Interviewer: A tyrosine sits on a strand of our target, a lipocalin-like domain-containing protein from Hymenobacter, offering both an aromatic face and a hydroxyl.

The target sequence is: MTDLTSLYDVNLPALAATQLLGPWRIVQLRAAPAAEPLWGEATHLHLDADTLRLQSNDSPPLSGTWHLQRHAQLGQPFLVLHLPDGSAQALITRLRRSPDGSVRQMVLYFQSGLELQLTHP

The starting minibinder is: HRRRFFSGEDEALLAALRRIMAVIKRALKRAIRRDYRMREEEEGEASEEEREETRRQIARNWRLMMEVSEIYNRVLAR

Co-folded model of the target and the binder:
Amino acid sequence: MTDLTSLYDVNLPALAATQLLGPWRIVQLRAAPAAEPLWGEATHLHLDADTLRLQSNDSPPLSGTWHLQRHAQLGQPFLVLHLPDGSAQALITRLRRSPDGSVRQMVLYFQSGLELQLTHP
Amino acid sequence: HRRRFFSGEDEALLAALRRIMAVIKRALKRAIRRDYRMREEEEGEASEEEREETRRQIARNWRLMMEVSEIYNRVLAR
């Protein structure tokens, strides 16, 4: 059980990539139309310095790369993910954390329309 | 001294693109704020149609921003 009563919003324009490291559990997926079978089985997204692993229930994990990208006109950072089946971009619309950083929550919106809610741990 | 030369047509195009991006950015921010409100409220208050519309607006507007900004950056680099 994650205690969310003390979570604070992170200032996304000033976000550092190191604040996204670690395992992220996918707690909610709201589907885009039909095009996202990879993410539909996913349970965890593990972010290391520039590598990622996507862990799924009944499939071998997939490995790839990621980086945080800023965009002057957009005003918010987004993730660029490179996976075996192609690249994806996901806008970070919210990141919250506990004061000590032990609990984190993130919302991602993919250009495909896929929405993910993720927590650490 | 940076050498930047823009024709009157290029200056007008850049200005129009900035205005378009400002409109898109405001729409995106409104949709993100709606999403925040829906997550803070009880899940049963917003319909699934409203949630899906908000998701579509977020996805559509940030795709459009990326497309328009690409055009803007190409004109700027000329």

How does the binder meet that tyrosine?

Designer: Its two helices reach the target's Tyr109 with Asp35 and Arg39 from the first, and Arg55, Ile58 and Trp62 from the second. All the complexes we discuss are computer models, and the outcomes are predicted from them, not measured. Each mutant is compared with the reference, the best design so far.

Interviewer: What does I32Y do to the binder?

Designer: Predicted affinity decreases sharply. Ile32, on the first helix, rests against the target's Gln76 and Thr93, whereas the mutant has no reliable pose. The aromatic ring may be too bulky there.

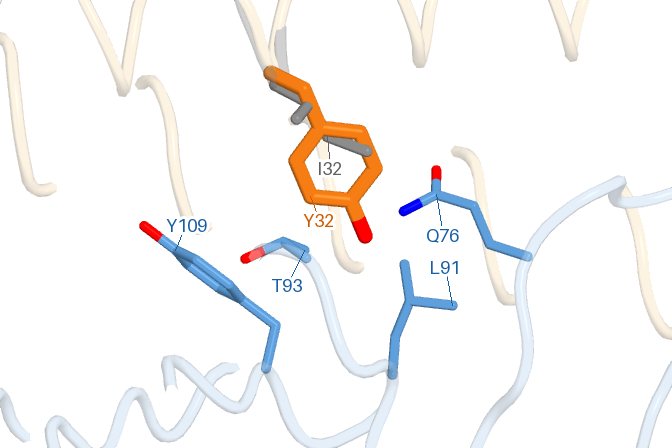
I32Y laid onto the earlier pose near Gln76, Leu91, Thr93 and Tyr109, with the old side chain gray, the new orange and target residues blue. These views use one predicted model apiece and draw its polar contacts as dashes; the description keeps to bonds found in a majority of the models.

Interviewer: And R39L, further along that helix?

Designer: Predicted affinity decreases. Arg39 lies against the target's Val107, hydrogen-bonds to Tyr109 and Gln117, and forms a salt bridge with Glu115. Leucine, shorter and uncharged, keeps no lasting contact, and the binder shifts. We keep the starting design.

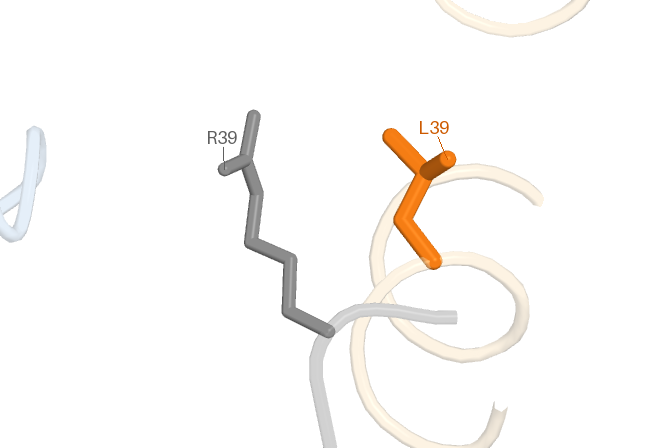
R39L, with the old binder laid onto the new pose and no target residue close enough to draw.

Interviewer: What about Y36N?

Designer: Predicted affinity increases, making this mutant the reference. Tyr36, on the first helix, hydrogen-bonds to the backbone of the target's Thr93 and leans on Arg94. Asparagine keeps only the Arg94 contact here, while the binder's Lys25 gains a hydrogen bond to the backbone of the target's Gln73. A smaller side chain may let the helix settle better.

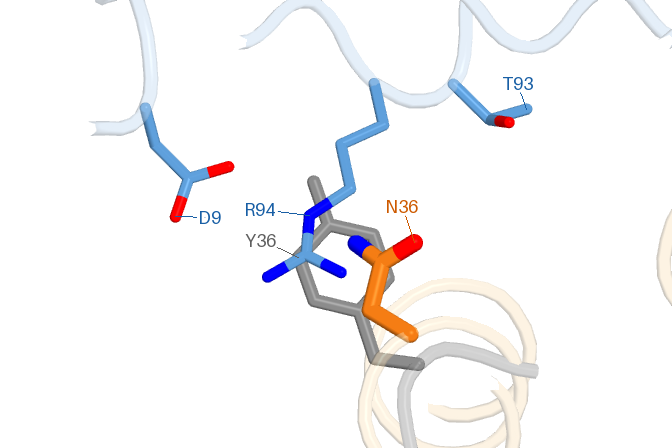
Y36N beside the target's Asp9, Thr93 and Arg94.

Interviewer: How do K25Q and R55K fare together?

Designer: They leave predicted affinity about level. Glutamine, like Lys25, hydrogen-bonds to the backbone of the target's Gln73 and touches Leu74. Lysine keeps Arg55's salt bridge to the target's Glu115 and adds a hydrogen bond to Tyr109. Both largely preserve the old interactions, and neither is retained.

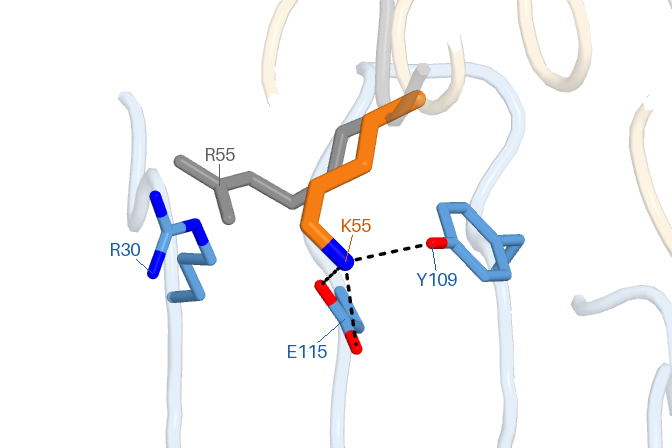
R55K beside the target's Arg30, Tyr109 and Glu115.

Interviewer: And K29L with E40F, both on the first helix?

Designer: There is no clear change in predicted affinity. Lys29 only grazes the target's Leu74, while leucine meets Gln76. Phenylalanine gives up Glu40's salt bridge to the target's Arg94 but lies against Arg94, Val107 and Gln117. New packing may offset the lost charge pair. The reference stays.

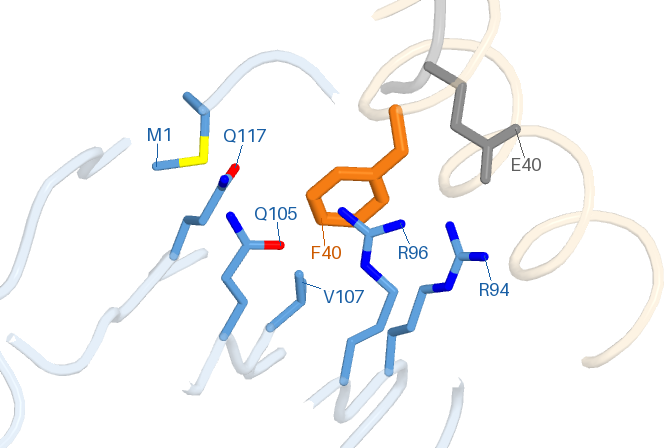
E40F among target residues including Arg94, Arg96, Val107 and Gln117.

Interviewer: What happens with R39K?

Designer: Predicted affinity holds steady, so arginine remains. Lysine preserves the contact with the target's Val107 and the salt bridge to Glu115, though it only touches Gln117 where arginine hydrogen-bonds. Set beside the leucine result, this suggests that reach and positive charge matter here.

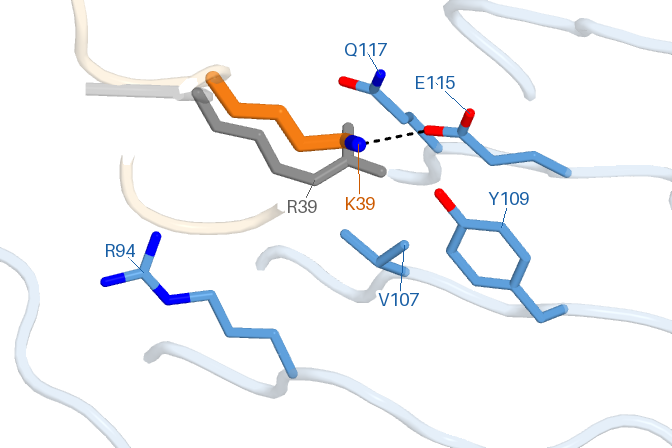
R39K with the target's Arg94, Val107, Tyr109, Glu115 and Gln117.

Interviewer: What about its neighbor, with M38N?

Designer: Predicted affinity is essentially unchanged. Neither methionine nor asparagine stays in touch with the target from this first-helix position, and we keep Met38.

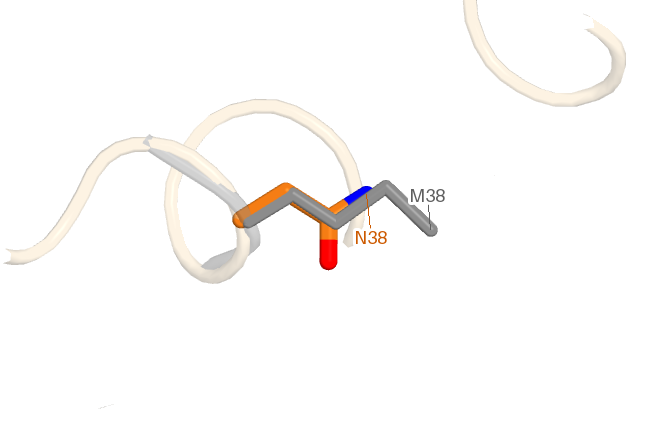
M38N, with no target residue near enough to draw.

Interviewer: How about K25Y together with W62V?

Designer: That brings a large decrease in predicted affinity. Tyrosine moves position 25 from the target's Gln73 and Leu74 to Gly75 and Gln76. Trp62 spreads across the target's Phe78, Leu91 and Gln111, while valine reaches only Leu91, and the binder's Arg63 loses its hydrogen bond to the Gln111 backbone. Removing the broad ring from a largely hydrophobic patch is a plausible cause, but neither substitution appears alone.

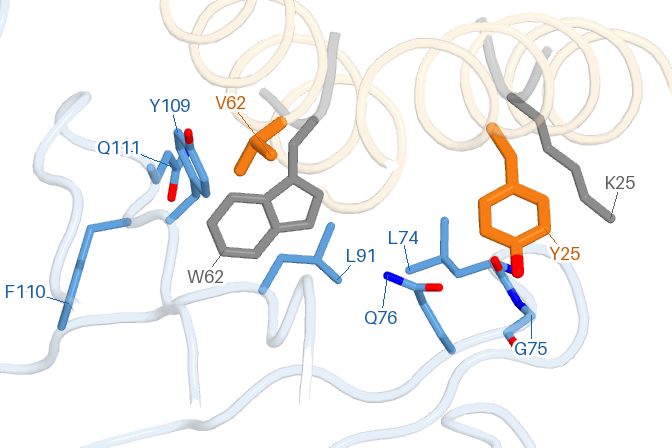
W62V and K25Y near target residues including Leu74, Gly75, Gln76, Leu91 and Gln111.

Interviewer: And E43Q, in the loop between the helices?

Designer: Predicted affinity hardly moves. Neither side chain makes a persistent contact with the target, so the charge seems dispensable. The reference is unchanged.

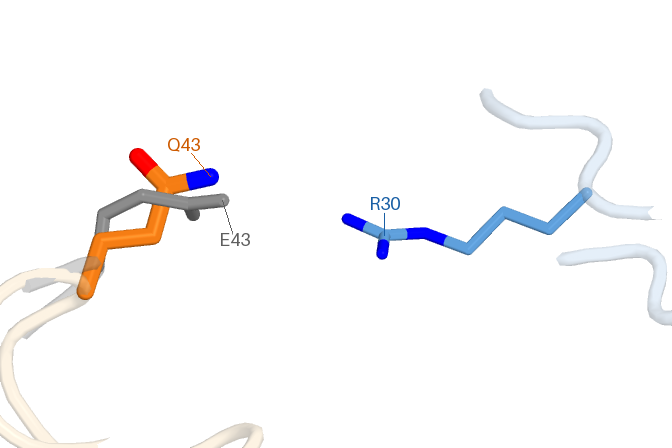
E43Q near the target's Arg30.

Interviewer: What does I58V do on the second helix?

Designer: It increases predicted affinity and joins Y36N in the reference. Valine sits against the target's Tyr109 just as isoleucine does, with one carbon less. Elsewhere, the binder's Asn36 gains a hydrogen bond to the backbone of the target's Thr93. Perhaps the trim allows a closer fit, though the local contact alone does not explain the gain.

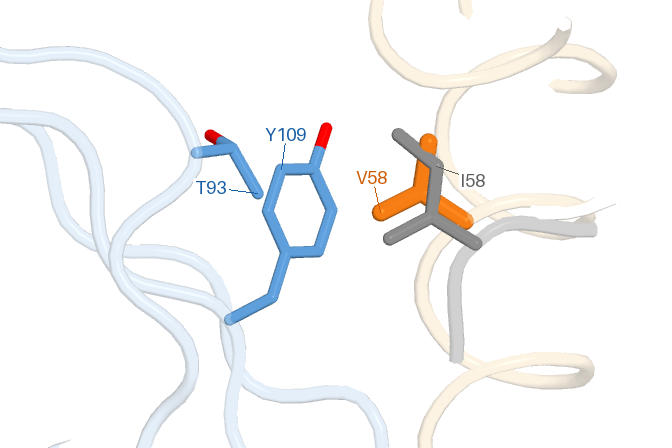
I58V beside the target's Thr93 and Tyr109.

Interviewer: What about K29M with E40D?

Designer: Predicted affinity increases, and both are carried forward. Methionine keeps Lys29's contact with the target's Leu74 and adds Gln76. Glu40 pairs with the target's Arg94 but also lies near the like-charged Asp9. The shorter aspartate avoids Asp9 and bridges to both Arg94 and Arg96. Either substitution could help, and their shares cannot be separated.

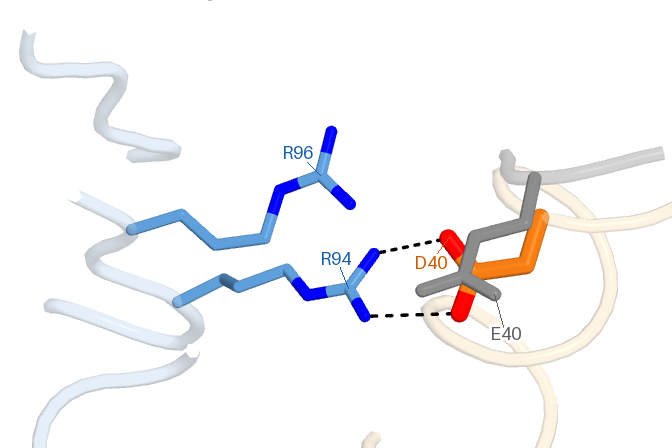
E40D with the target's Arg94 and Arg96.

Interviewer: And N36E?

Designer: Here predicted affinity decreases, so Asn36 stays. Glutamate still touches the target's Arg94 but loses the hydrogen bond to the Thr93 backbone, and the binder's Asp40 loses its bridge to the target's Arg96. Like tyrosine, glutamate is longer than asparagine, which suggests that a compact, neutral side chain fits best.

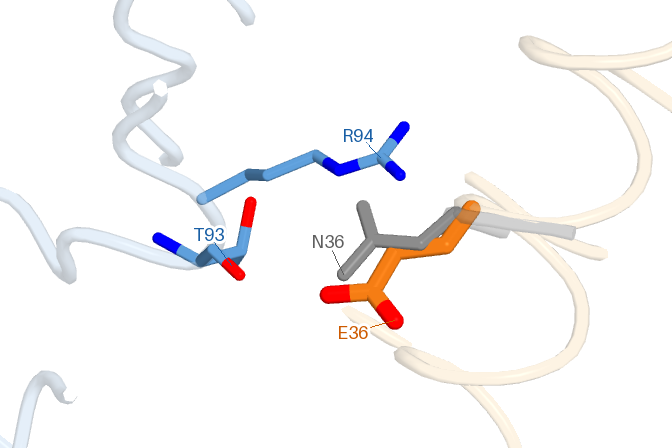
N36E beside the target's Thr93 and Arg94.

Interviewer: How does I32V fare?

Designer: Predicted affinity stays about the same, and we keep isoleucine. Valine maintains the contact with the target's Thr93. Given the tyrosine result, this spot appears to tolerate a little less bulk but not a large ring.

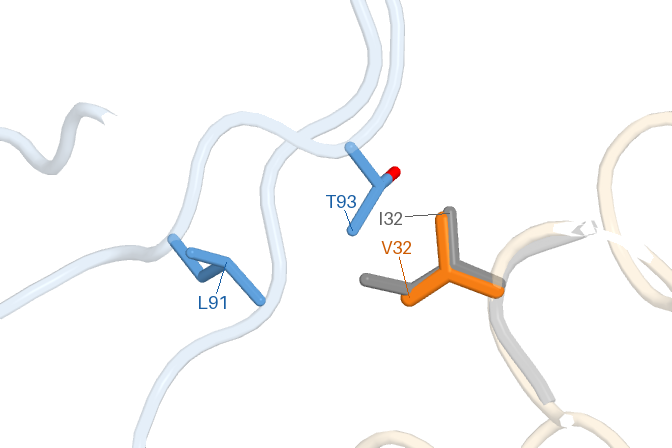
I32V beside the target's Leu91 and Thr93.

Interviewer: What about D35P?

Designer: Predicted affinity decreases steeply. Asp35 lies against the target's Tyr109 and hydrogen-bonds to it, while proline makes no stable contact. Proline also lacks the backbone amide hydrogen that a helix relies on, so distortion of the first helix may add to the loss.

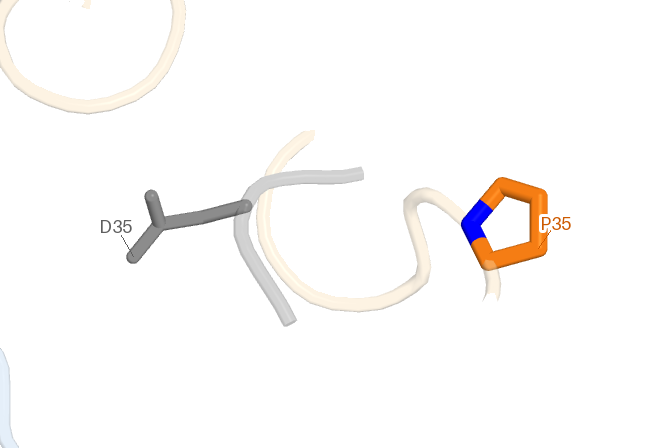
D35P, with the old binder laid onto the new pose and no target residue within drawing range.

Interviewer: What does R39L do in the present reference?

Designer: The decrease in predicted affinity is large. Arginine's contacts with the target's Val107, Tyr109 and Glu115 disappear, and the binder adopts a different pose. As leucine displaces the binder in both backgrounds, the charged side chain probably helps hold it in position.

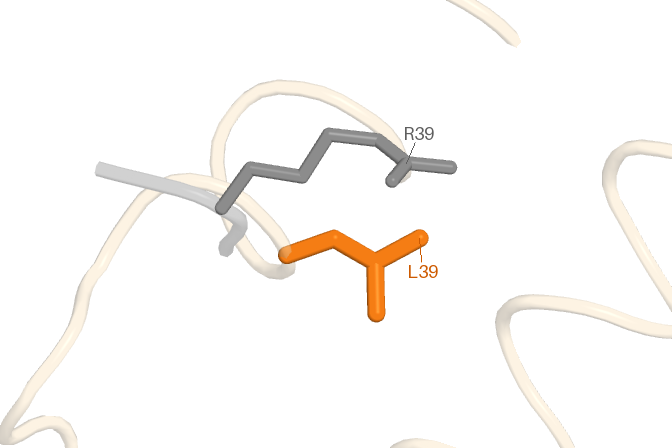
R39L, with the old binder laid onto the new pose and no target residue near enough to show.

Interviewer: And R55V, on the second helix?

Designer: Predicted affinity is much as before. Arg55 forms a salt bridge with the target's Glu115 but also sits against the like-charged Arg30. Valine drops both interactions while still touching Tyr109 and Glu115, so the attraction and repulsion may roughly cancel. Arginine stays.

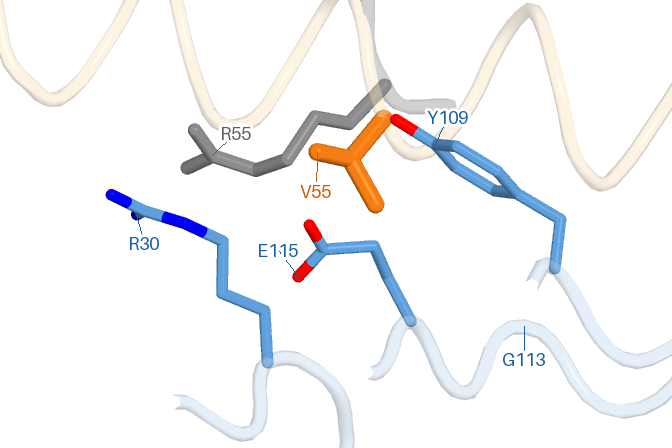
R55V with the target's Arg30, Tyr109, Gly113 and Glu115.

Interviewer: What about R55Q?

Designer: It makes no real difference to predicted affinity and is not retained. Glutamine likewise touches the target's Tyr109 and Glu115, without the salt bridge or the nearness to Arg30. The position seems to accept charged, polar and nonpolar side chains.

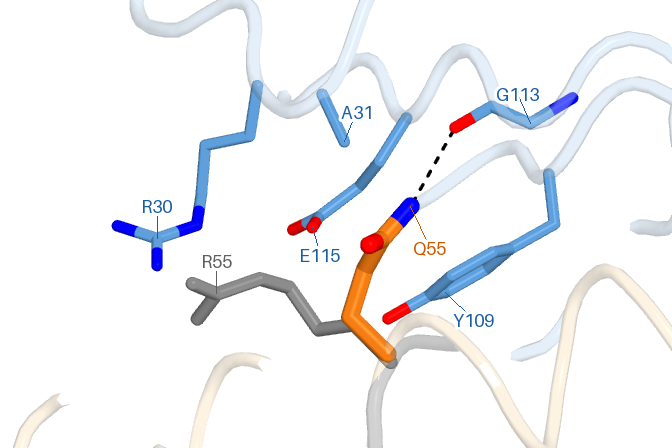
R55Q near target residues including Arg30, Tyr109 and Glu115.

Interviewer: Which design is best overall?

Designer: The one carrying K29M, Y36N, E40D and I58V. Its predicted affinity is far higher than the starting design's, and its interface is modeled with confidence.

Its sequence is: HRRRFFSGEDEALLAALRRIMAVIKRALMRAIRRDNRMRDEEEGEASEEEREETRRQVARNWRLMMEVSEIYNRVLAR

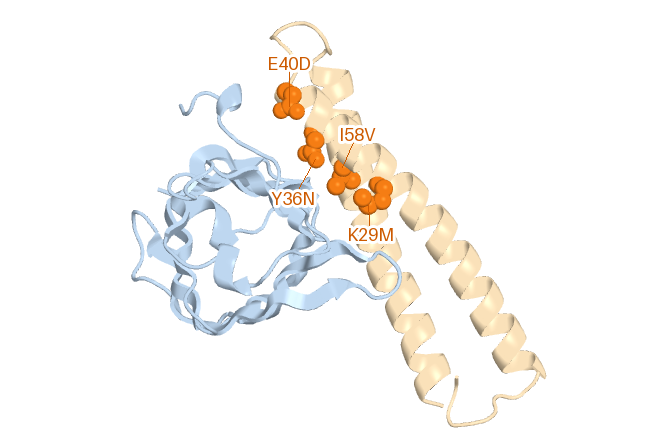
The final complex, with the target pale blue, the binder pale orange and the side chains that differ from the start as orange spheres.

Interviewer: So what does this target want from a binder?

Designer: Around the target's Tyr109, the predictions favor a hydrogen-bonding aspartate at binder position 35, a compact valine at 58, and arginine or lysine at 39 to reach the target's Glu115. They favor a small, neutral amide at 36 and a modest aliphatic side chain at 32, both against the target's Thr93.

With support only from paired substitutions, they also favor tryptophan at 62 over the target's Phe78 and Leu91, methionine at 29 against Leu74 and Gln76, and aspartate at 40 facing Arg94 and Arg96. Binder positions 38, 43 and 55 look tolerant. The predictions argue against tyrosine at 32, proline at 35, glutamate at 36, leucine at 39 and, less certainly, a small side chain at 62.